The target is a protein of the protozoan/cyanobacterial globin family from an unclassified Bacteriovorax; globins are helical proteins that typically hold a heme. The sequence may be one domain of a longer protein.

Target sequence: MNSEKDHILQVVRSFYAIAINDVFIGYHFRKISSDPNGHKTIHSDLGAFEDHIPKVVDFWASQLIEGHTPEFNRPNVLKIHEYLKIRRGEVGRWIVLFKENLSKHQSEETKSFNQRWLAKIDLFEAAFIKYYFSAK

The binder is a nanobody, a single antibody domain that reaches its target mainly through three loops, CDR1 to CDR3. Residues are numbered sequentially along each chain, not by an antibody scheme.

Starting nanobody: EVQLVESGGGLVQAGGSLRLSCAASGSISLGFLRRWYRQAPGKQRELVASIWSDGVTNYVDSVKGRFTISRDNAENTLYLQMNSLKPEDTAVYYCWDPDLGLVSDSYWGQGTQVTVSS

This is the structural model for those sequences.
């Protein structure tokens, strides 16, 4: 039961540790940091995201775990990122980093779960591209 | 945004049956609506049933053998057939789909009230 949610947490925390210091997309994460000086530094520590990470874990648990009941009513991931003015190349960078990080957390126990997660990541990429960069 | 609209609830005597329906508002056809939850007065919302894209279904123990989740791909509609209803099934019932996380301002709509009298 909790092993899948624990796996999500480990992947999410590991991803944030990588992403918040990434030279291409880290500055977006510094905009959402709870550290009052986060926007003034190139580096942030993971502690600045303590309030954010549980919501991200709940989101992925809602996507991936059959028995999960959403704990936070904060949907509309596409809409809430509008203020960041994400560039198309930054979506691609996020996807690459997330997939690379996920591969580092693979085991025989998590292989099938991670395959479902990768499929969700591809759907999310397509949805982000359509939402932000469609000529419509 | 996308909203899900539940219908088919009502007042029914114990032992009776109801069929709940769930349709998406707006122009998109979500892949499939995948879960029913319920919330009884004073209780937290709980999962009742789920159906995966490959048709595999799962149920909470208290409804196994009595409730059937299904979907109609042609009509893009999710159903919950509830048989042998008991007073403890009284709740507001909600449908839910993972795509709400991307495109909806709220996970939860109005729901549909099911009331089972003894």

All structures and outcomes here were computed by a structure prediction model, not measured.

The site combines helical surface with the loops beside it. Target Ser62 and Gln63 lead into a loop running from Glu66 to Pro70, and a second loop, Asn73 to Val77, leads into Leu78 and Lys79. Lys120 and Phe124 lie on another helix. The surface therefore offers an acidic spot at Glu66, basic lysines, exposed backbone and a greasy patch around Val77, Leu78 and Phe124.

In the starting pose, binder Arg35 (CDR1) hydrogen-bonded to target backbone at Ser62 and His68. Ser50, Trp52 and Asn58 (CDR2) gathered around target Glu66. CDR3 covered the rest, with Trp96 against Ser62 and Pro70, and Leu102 in the greasy patch. Each step below altered the current lead, which was replaced only when a variant ranked higher.

## Step 1: P98I and V103T

Both replacements fell in CDR3. Together they were strongly disfavored by the calculation, and the starting design remained the current lead. Binder Pro98 had packed on target Gln63 and hydrogen-bonded to it through its own backbone, while Val103 only grazed Asn76 and Leu78. The model found no reliable placement for the variant. One possible reason is the loss of proline's rigid ring, which isoleucine does not replace.

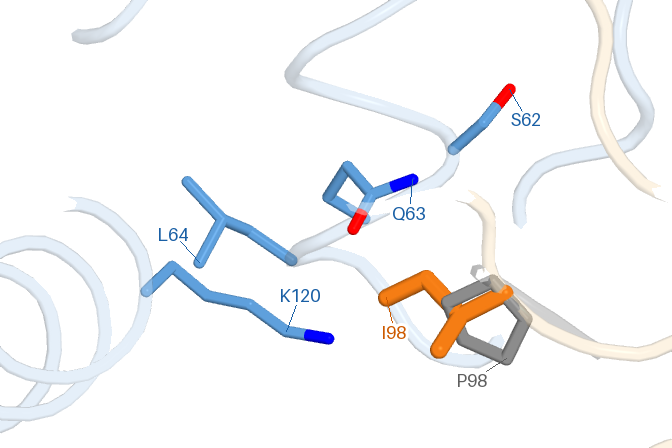
P98I laid onto the earlier design's pose, with the old side chain in gray, the new one in orange and target Ser62, Gln63, Leu64 and Lys120 in blue. Throughout, dashed lines are the polar contacts of just the one model drawn; the discussion ignores those that don't recur across predictions.

## Step 2: L100A and S106N

This CDR3 pair was predicted to be highly deleterious, so the lead did not change. Binder Ser106 had hydrogen-bonded to target Asn73; Leu100 had only slight contact with Pro75 and Asn76. No dependable pose remained to show what asparagine or alanine did instead. Asparagine can also hydrogen-bond, so the old contacts do not explain the size of the drop.

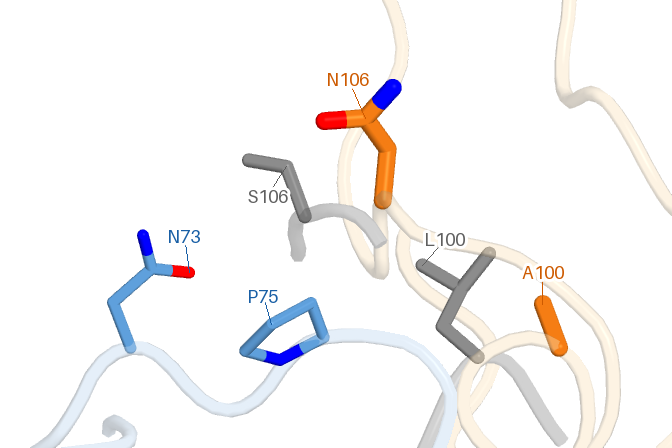
S106N and L100A in close-up, with target Asn73 and Pro75.

## Step 3: R35P and S50K

With one replacement in CDR1 and one in CDR2, the variant ranked far lower than the current lead, which was kept. Binder Arg35 had held target backbone at Ser62 and His68, and Ser50 had hydrogen-bonded to Glu66. Proline's side chain cannot hydrogen-bond, which may account for part of the loss. Lysine's charge is opposite to that of Glu66, yet any attraction there did not rescue the pair.

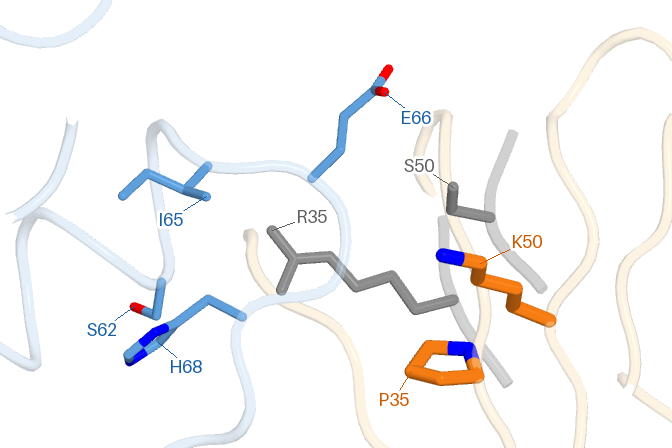
R35P and S50K in close-up, with target Ser62, Ile65, Glu66 and His68.

## Step 4: R35Q and W52N

This CDR1 and CDR2 pair was predicted to bind more weakly, and the lead stood. Here the model did give a pose to compare. Binder Gln35 lost the hydrogen bonds to target backbone and only brushed Glu66, while Asn52 had no lasting contact where Trp52 had packed on Glu66 and hydrogen-bonded to it. Binder Leu102 also stopped packing on Leu78. Both new side chains are smaller than the old ones, which probably left the site less well filled.

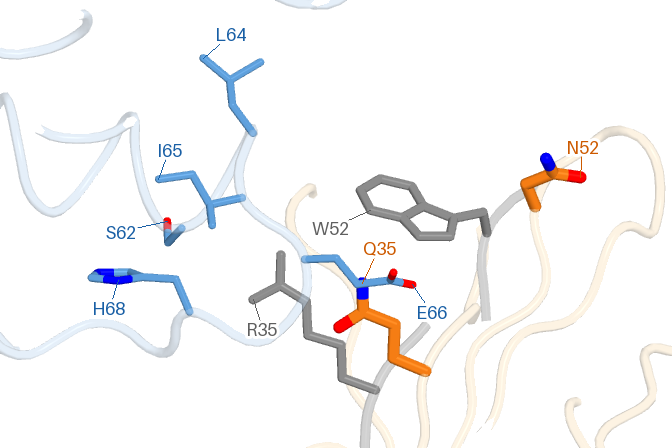
R35Q and W52N in close-up, with target Ser62, Leu64, Ile65, Glu66 and His68.

## Step 5: R35P and G101K

Proline at 35 was now paired with lysine at CDR3 position 101. The variant was far less likely to bind, by the model, and was not carried forward. Binder Gly101 had paired backbone to backbone with target Asn76 and Val77, and Arg35 had made its usual backbone contacts. Lysine is much bulkier than glycine and may have crowded this close approach, but R35P was present too, so the blame cannot be divided.

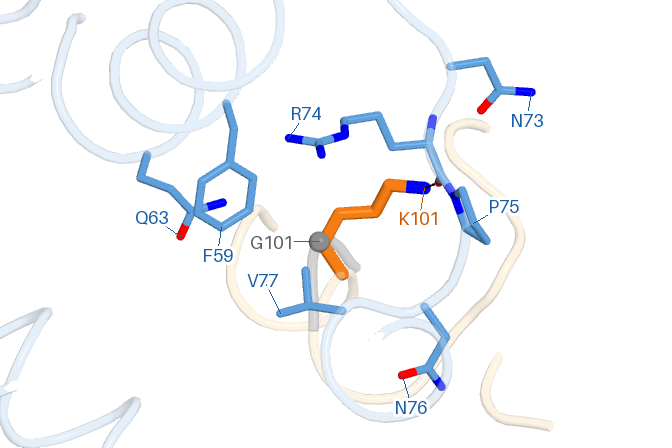
G101K in close-up, with target Phe59, Gln63, Asn73, Arg74, Pro75, Asn76 and Val77.

## Step 6: R35N and L100H

The calculation strongly disfavored this CDR1 and CDR3 pair, leaving the lead as it was. Asparagine is polar but shorter than arginine and uncharged, so it may not have reached the target backbone at Ser62 and His68 that binder Arg35 had held. Binder Leu100 had made little contact with the target, and the role of histidine there remains unclear because no trustworthy pose came out.

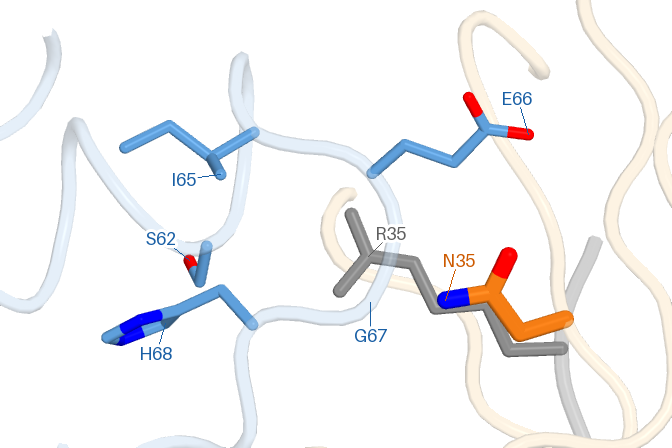
R35N in close-up, with target Ser62, Ile65, Glu66, Gly67 and His68.

## Step 7: N58D and P98V

This pair, in CDR2 and CDR3, was predicted to be severely deleterious, and the lead was unchanged. Binder Asn58 had hydrogen-bonded to target Glu66 and packed on it; aspartate would place a second negative charge beside that glutamate, a likely source of repulsion. Valine also removed Pro98 from its place against Gln63. The two effects cannot be separated.

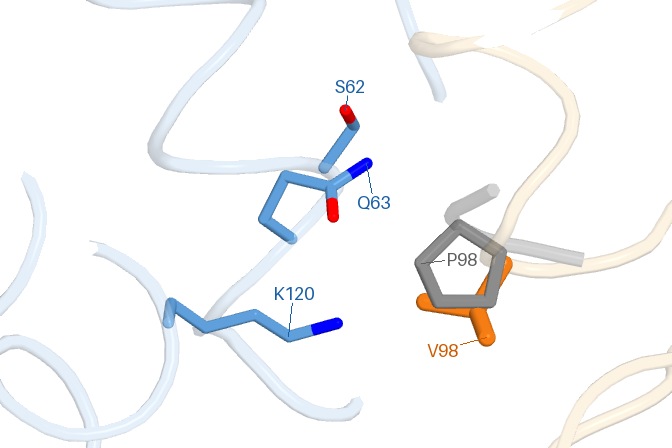
P98V in close-up, with target Ser62, Gln63 and Lys120.

## Step 8: S50P and L102Q

One replacement was in CDR2, the other in CDR3. The variant ranked higher and became the current lead. Binder Pro50 packed on target Glu66 instead of hydrogen-bonding to it. Gln102 gave up Leu102's packing on Val77, Leu78 and Phe124 and only skimmed Asn76. Elsewhere, binder Phe32 gained packing on Arg116 and Leu123, and Leu33 on Leu64, while Asp105 lost its salt bridge with Lys79. The new CDR1 packing may have repaid the losses, though neither replacement can be credited alone.

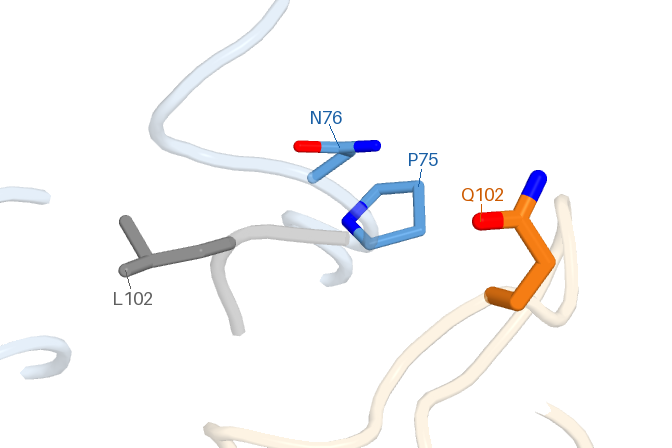
L102Q with the old binder laid onto the new pose, and target Pro75 and Asn76.

## Step 9: R35F and S104I

Made on the new lead, this CDR1 and CDR3 pair was predicted to bind far more weakly and was dropped. Binder Arg35 now hydrogen-bonded to target backbone at Ser62 and Ile65. Phenylalanine is large, but its side chain cannot form those bonds, a plausible reason for the fall. Ser104 had touched Pro75 only lightly, so its contacts say little about isoleucine.

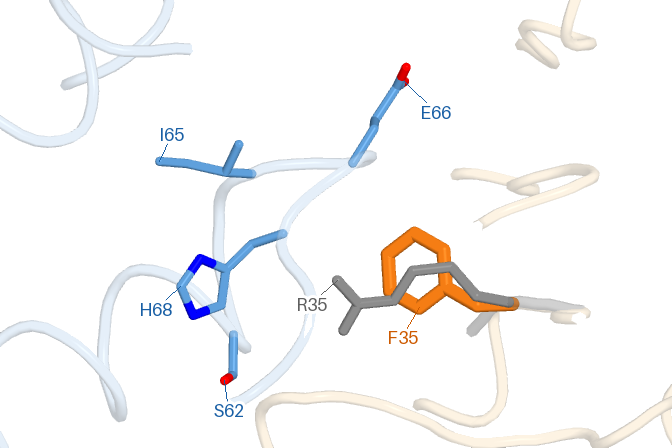
R35F laid onto the earlier design's pose, with target Ser62, Ile65, Glu66 and His68.

## Step 10: F32Q and Y107W

This CDR1 and CDR3 pair ranked lower, and the lead from step 8 was retained. Binder Phe32 had packed on target Arg116, Ala119, Lys120 and Leu123; Gln32 kept no stable contact. Trp107 gained packing on Phe59, Pro70 and Pro75, but the whole pose shifted, and the salt bridge between binder Asp54 and target Arg116 was lost. Replacing an aromatic ring with a polar chain probably weakened the CDR1 side more than tryptophan could repay.

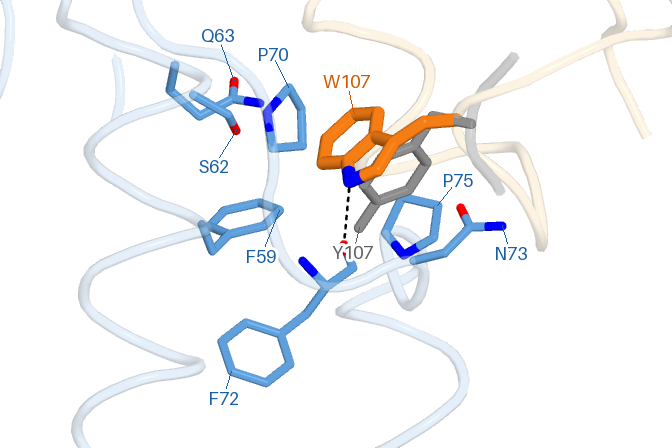
Y107W in close-up, with target Phe59, Ser62, Gln63, Pro70, Phe72, Asn73 and Pro75.

## Step 11: P98R and D105K

Both CDR3 replacements introduced positive charge. The pair was very strongly disfavored by the calculation, and the lead held. Binder Pro98 had packed on target Ser62 and Gln63, whereas Asp105 had no persistent contact in this lead. Again proline's rigid ring was lost, which may matter more than what replaces it. No usable pose showed where the new charges went.

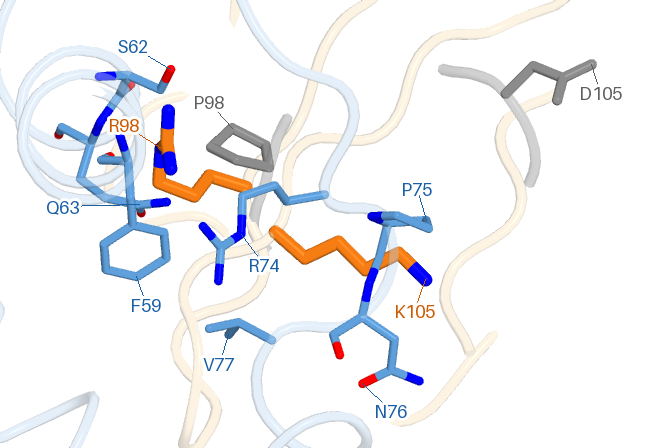
P98R and D105K laid onto the earlier design's pose, with target Phe59, Ser62, Gln63, Arg74, Pro75, Asn76 and Val77.

## Step 12: F32V and L33E

These neighbors in CDR1 were predicted to be sharply deleterious together, so the lead stayed. Binder Phe32 had covered target Arg116, Ala119, Lys120 and Leu123, and Leu33 had packed on Leu64 and Glu66. Valine is smaller and lacks the aromatic ring, while glutamate puts a charge where a greasy side chain had sat. That second change probably suits Leu64 poorly, but the shares are unknown.

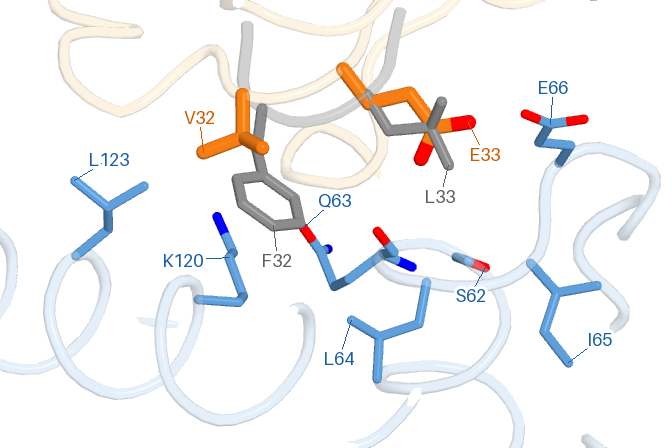
F32V and L33E laid onto the earlier design's pose, with target Ser62, Gln63, Leu64, Ile65, Glu66, Lys120 and Leu123.

## Step 13: D99N and D105Q

Each of these CDR3 replacements removed a negative charge. The variant was less likely to bind, by the model, and was not adopted. Binder Asp99 had formed a salt bridge with target Lys120; Asn99 hydrogen-bonded to Gln63 instead. Gln105 merely touched Asn73, where Asp105 had held nothing steadily. Loss of the charge pairing with Lys120 is the likeliest explanation.

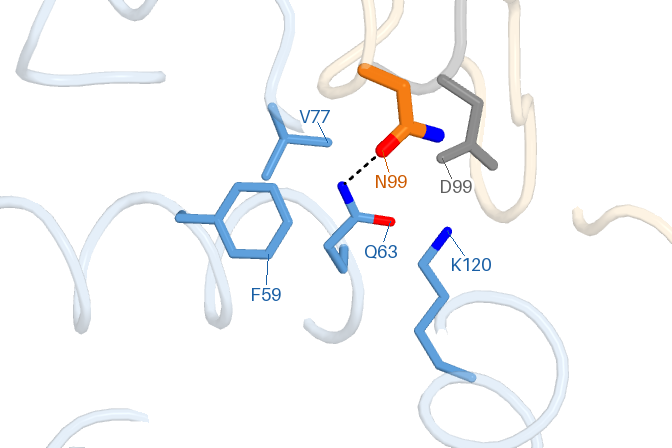
D99N in close-up, with target Phe59, Gln63, Val77 and Lys120.

## Step 14: G101V and Y107F

This CDR3 pair was predicted to be neutral, and the lead was left in place. Binder Val101 packed on target Pro75 and Asn76, which Gly101 had hardly met. Phe107 lost tyrosine's hydrogen bond to the backbone of Arg74 but packed on Pro70, Glu71, Phe72 and Asn73. Added packing may have offset the lost hydrogen bond.

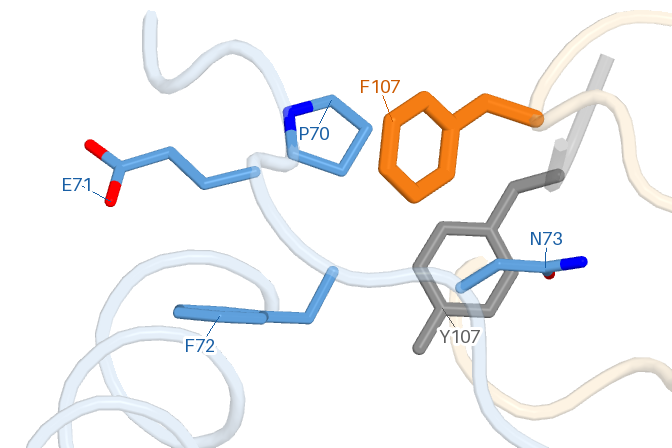
Y107F with the old binder laid onto the new pose, and target Pro70, Glu71, Phe72 and Asn73.

## Step 15: L33R and V103T

The CDR1 and CDR3 replacements together ranked far lower, and the lead was kept. Binder Leu33 had packed on target Leu64 and Glu66, while Val103 had no firm contact. Arginine could in principle attract Glu66, but a charged side chain probably suits the greasy neighbor Leu64 badly. V103T may also have contributed.

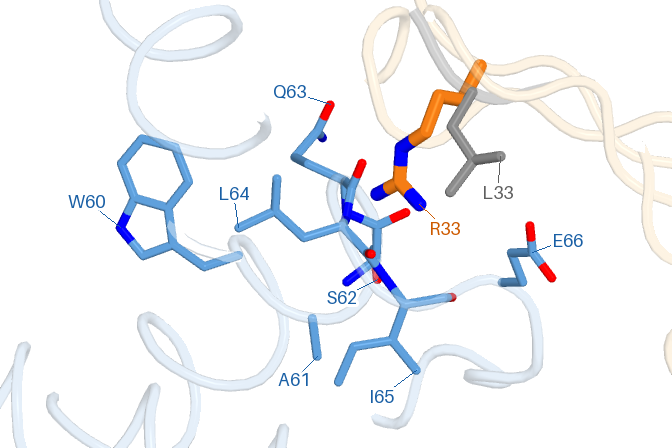
L33R laid onto the earlier design's pose, with target Trp60, Ala61, Ser62, Gln63, Leu64, Ile65 and Glu66.

## Step 16: W96Y and L100A

This CDR3 pair was favored by the calculation and became the current lead. Binder Tyr96 kept the packing on target Pro70 but gave up Trp96's contact with Ser62. Position 100 had no steady target contact before or after. Tyrosine keeps an aromatic ring against the proline, but the contacts do not explain why the variant improved.

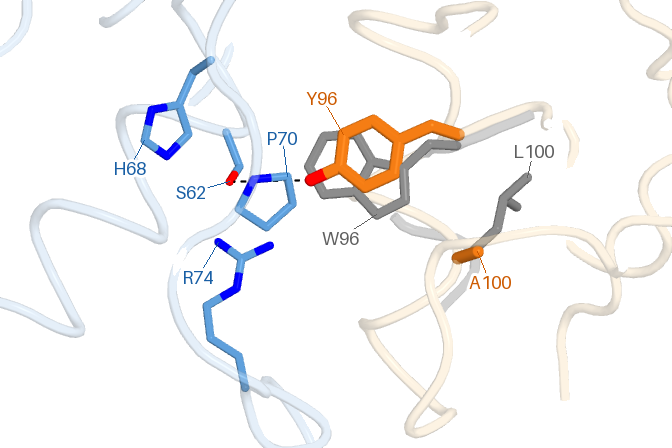
W96Y and L100A in close-up, with target Ser62, His68, Pro70 and Arg74.

## Step 17: Y96W and Q102L

Both CDR3 positions returned to their starting residues, while Pro50 and Ala100 stayed. The variant was predicted to bind more weakly, so the lead from step 16 stood. Binder Trp96 regained target Ser62, and Leu102 packed on Phe59, Val77, Leu78 and Phe124, where Gln102 had packed on Leu78 alone. More greasy contact thus came with a lower rank, which the contacts do not explain.

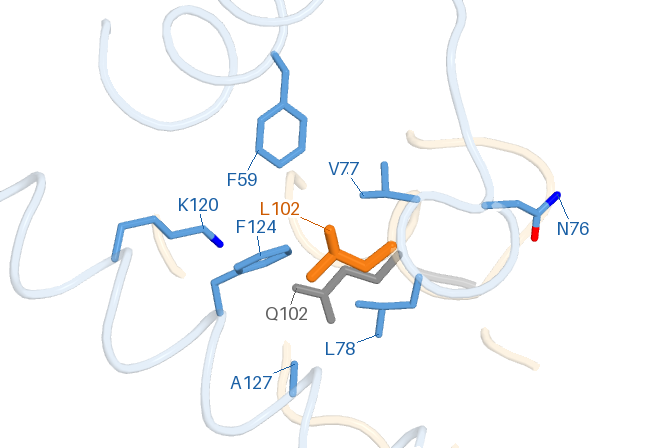
Q102L in close-up, with target Phe59, Asn76, Val77, Leu78, Lys120, Phe124 and Ala127.

## The final design

The best design was the lead from step 16, carrying S50P, L102Q, W96Y and L100A. It was predicted to bind far more tightly than the starting nanobody.

Final nanobody: EVQLVESGGGLVQAGGSLRLSCAASGSISLGFLRRWYRQAPGKQRELVAPIWSDGVTNYVDSVKGRFTISRDNAENTLYLQMNSLKPEDTAVYYCYDPDAGQVSDSYWGQGTQVTVSS

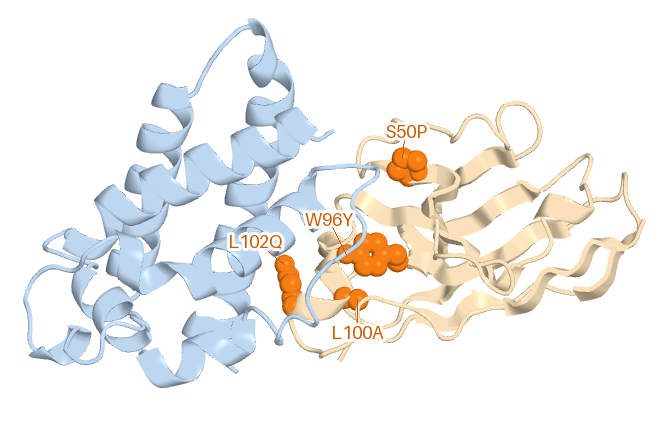
The whole final complex, with the target in pale blue, the binder in pale orange and the side chains that differ from the start as orange spheres.

## What this target wants from a binder

The predictions favor a binder that grips the Ser62 to Glu66 stretch through CDR1 and CDR2. Position 35 looks best as arginine, whose side chain bonds to target backbone: proline, glutamine, asparagine and phenylalanine all ranked lower, though always with a partner change. Position 33 favors a greasy side chain against Leu64, and position 32 an aromatic one over Arg116, Ala119, Lys120 and Leu123. Around Glu66, Trp52 and Asn58 are worth keeping, and proline is acceptable at 50.

In CDR3, the model favors proline at 98, an acid at 99 to pair with Lys120, and an aromatic at 96 against Pro70, with tyrosine in the best design. Position 107 tolerated phenylalanine, and position 101 valine, when the two were changed together. Glutamine at 102 belongs to the best design even though leucine makes more contacts, so packing alone is a poor guide here.

The predictions advise against charge at 33, added negative charge near Glu66, and loss of the acid at 99. Because every step changed two residues, these remain working preferences, not proven rules for single positions.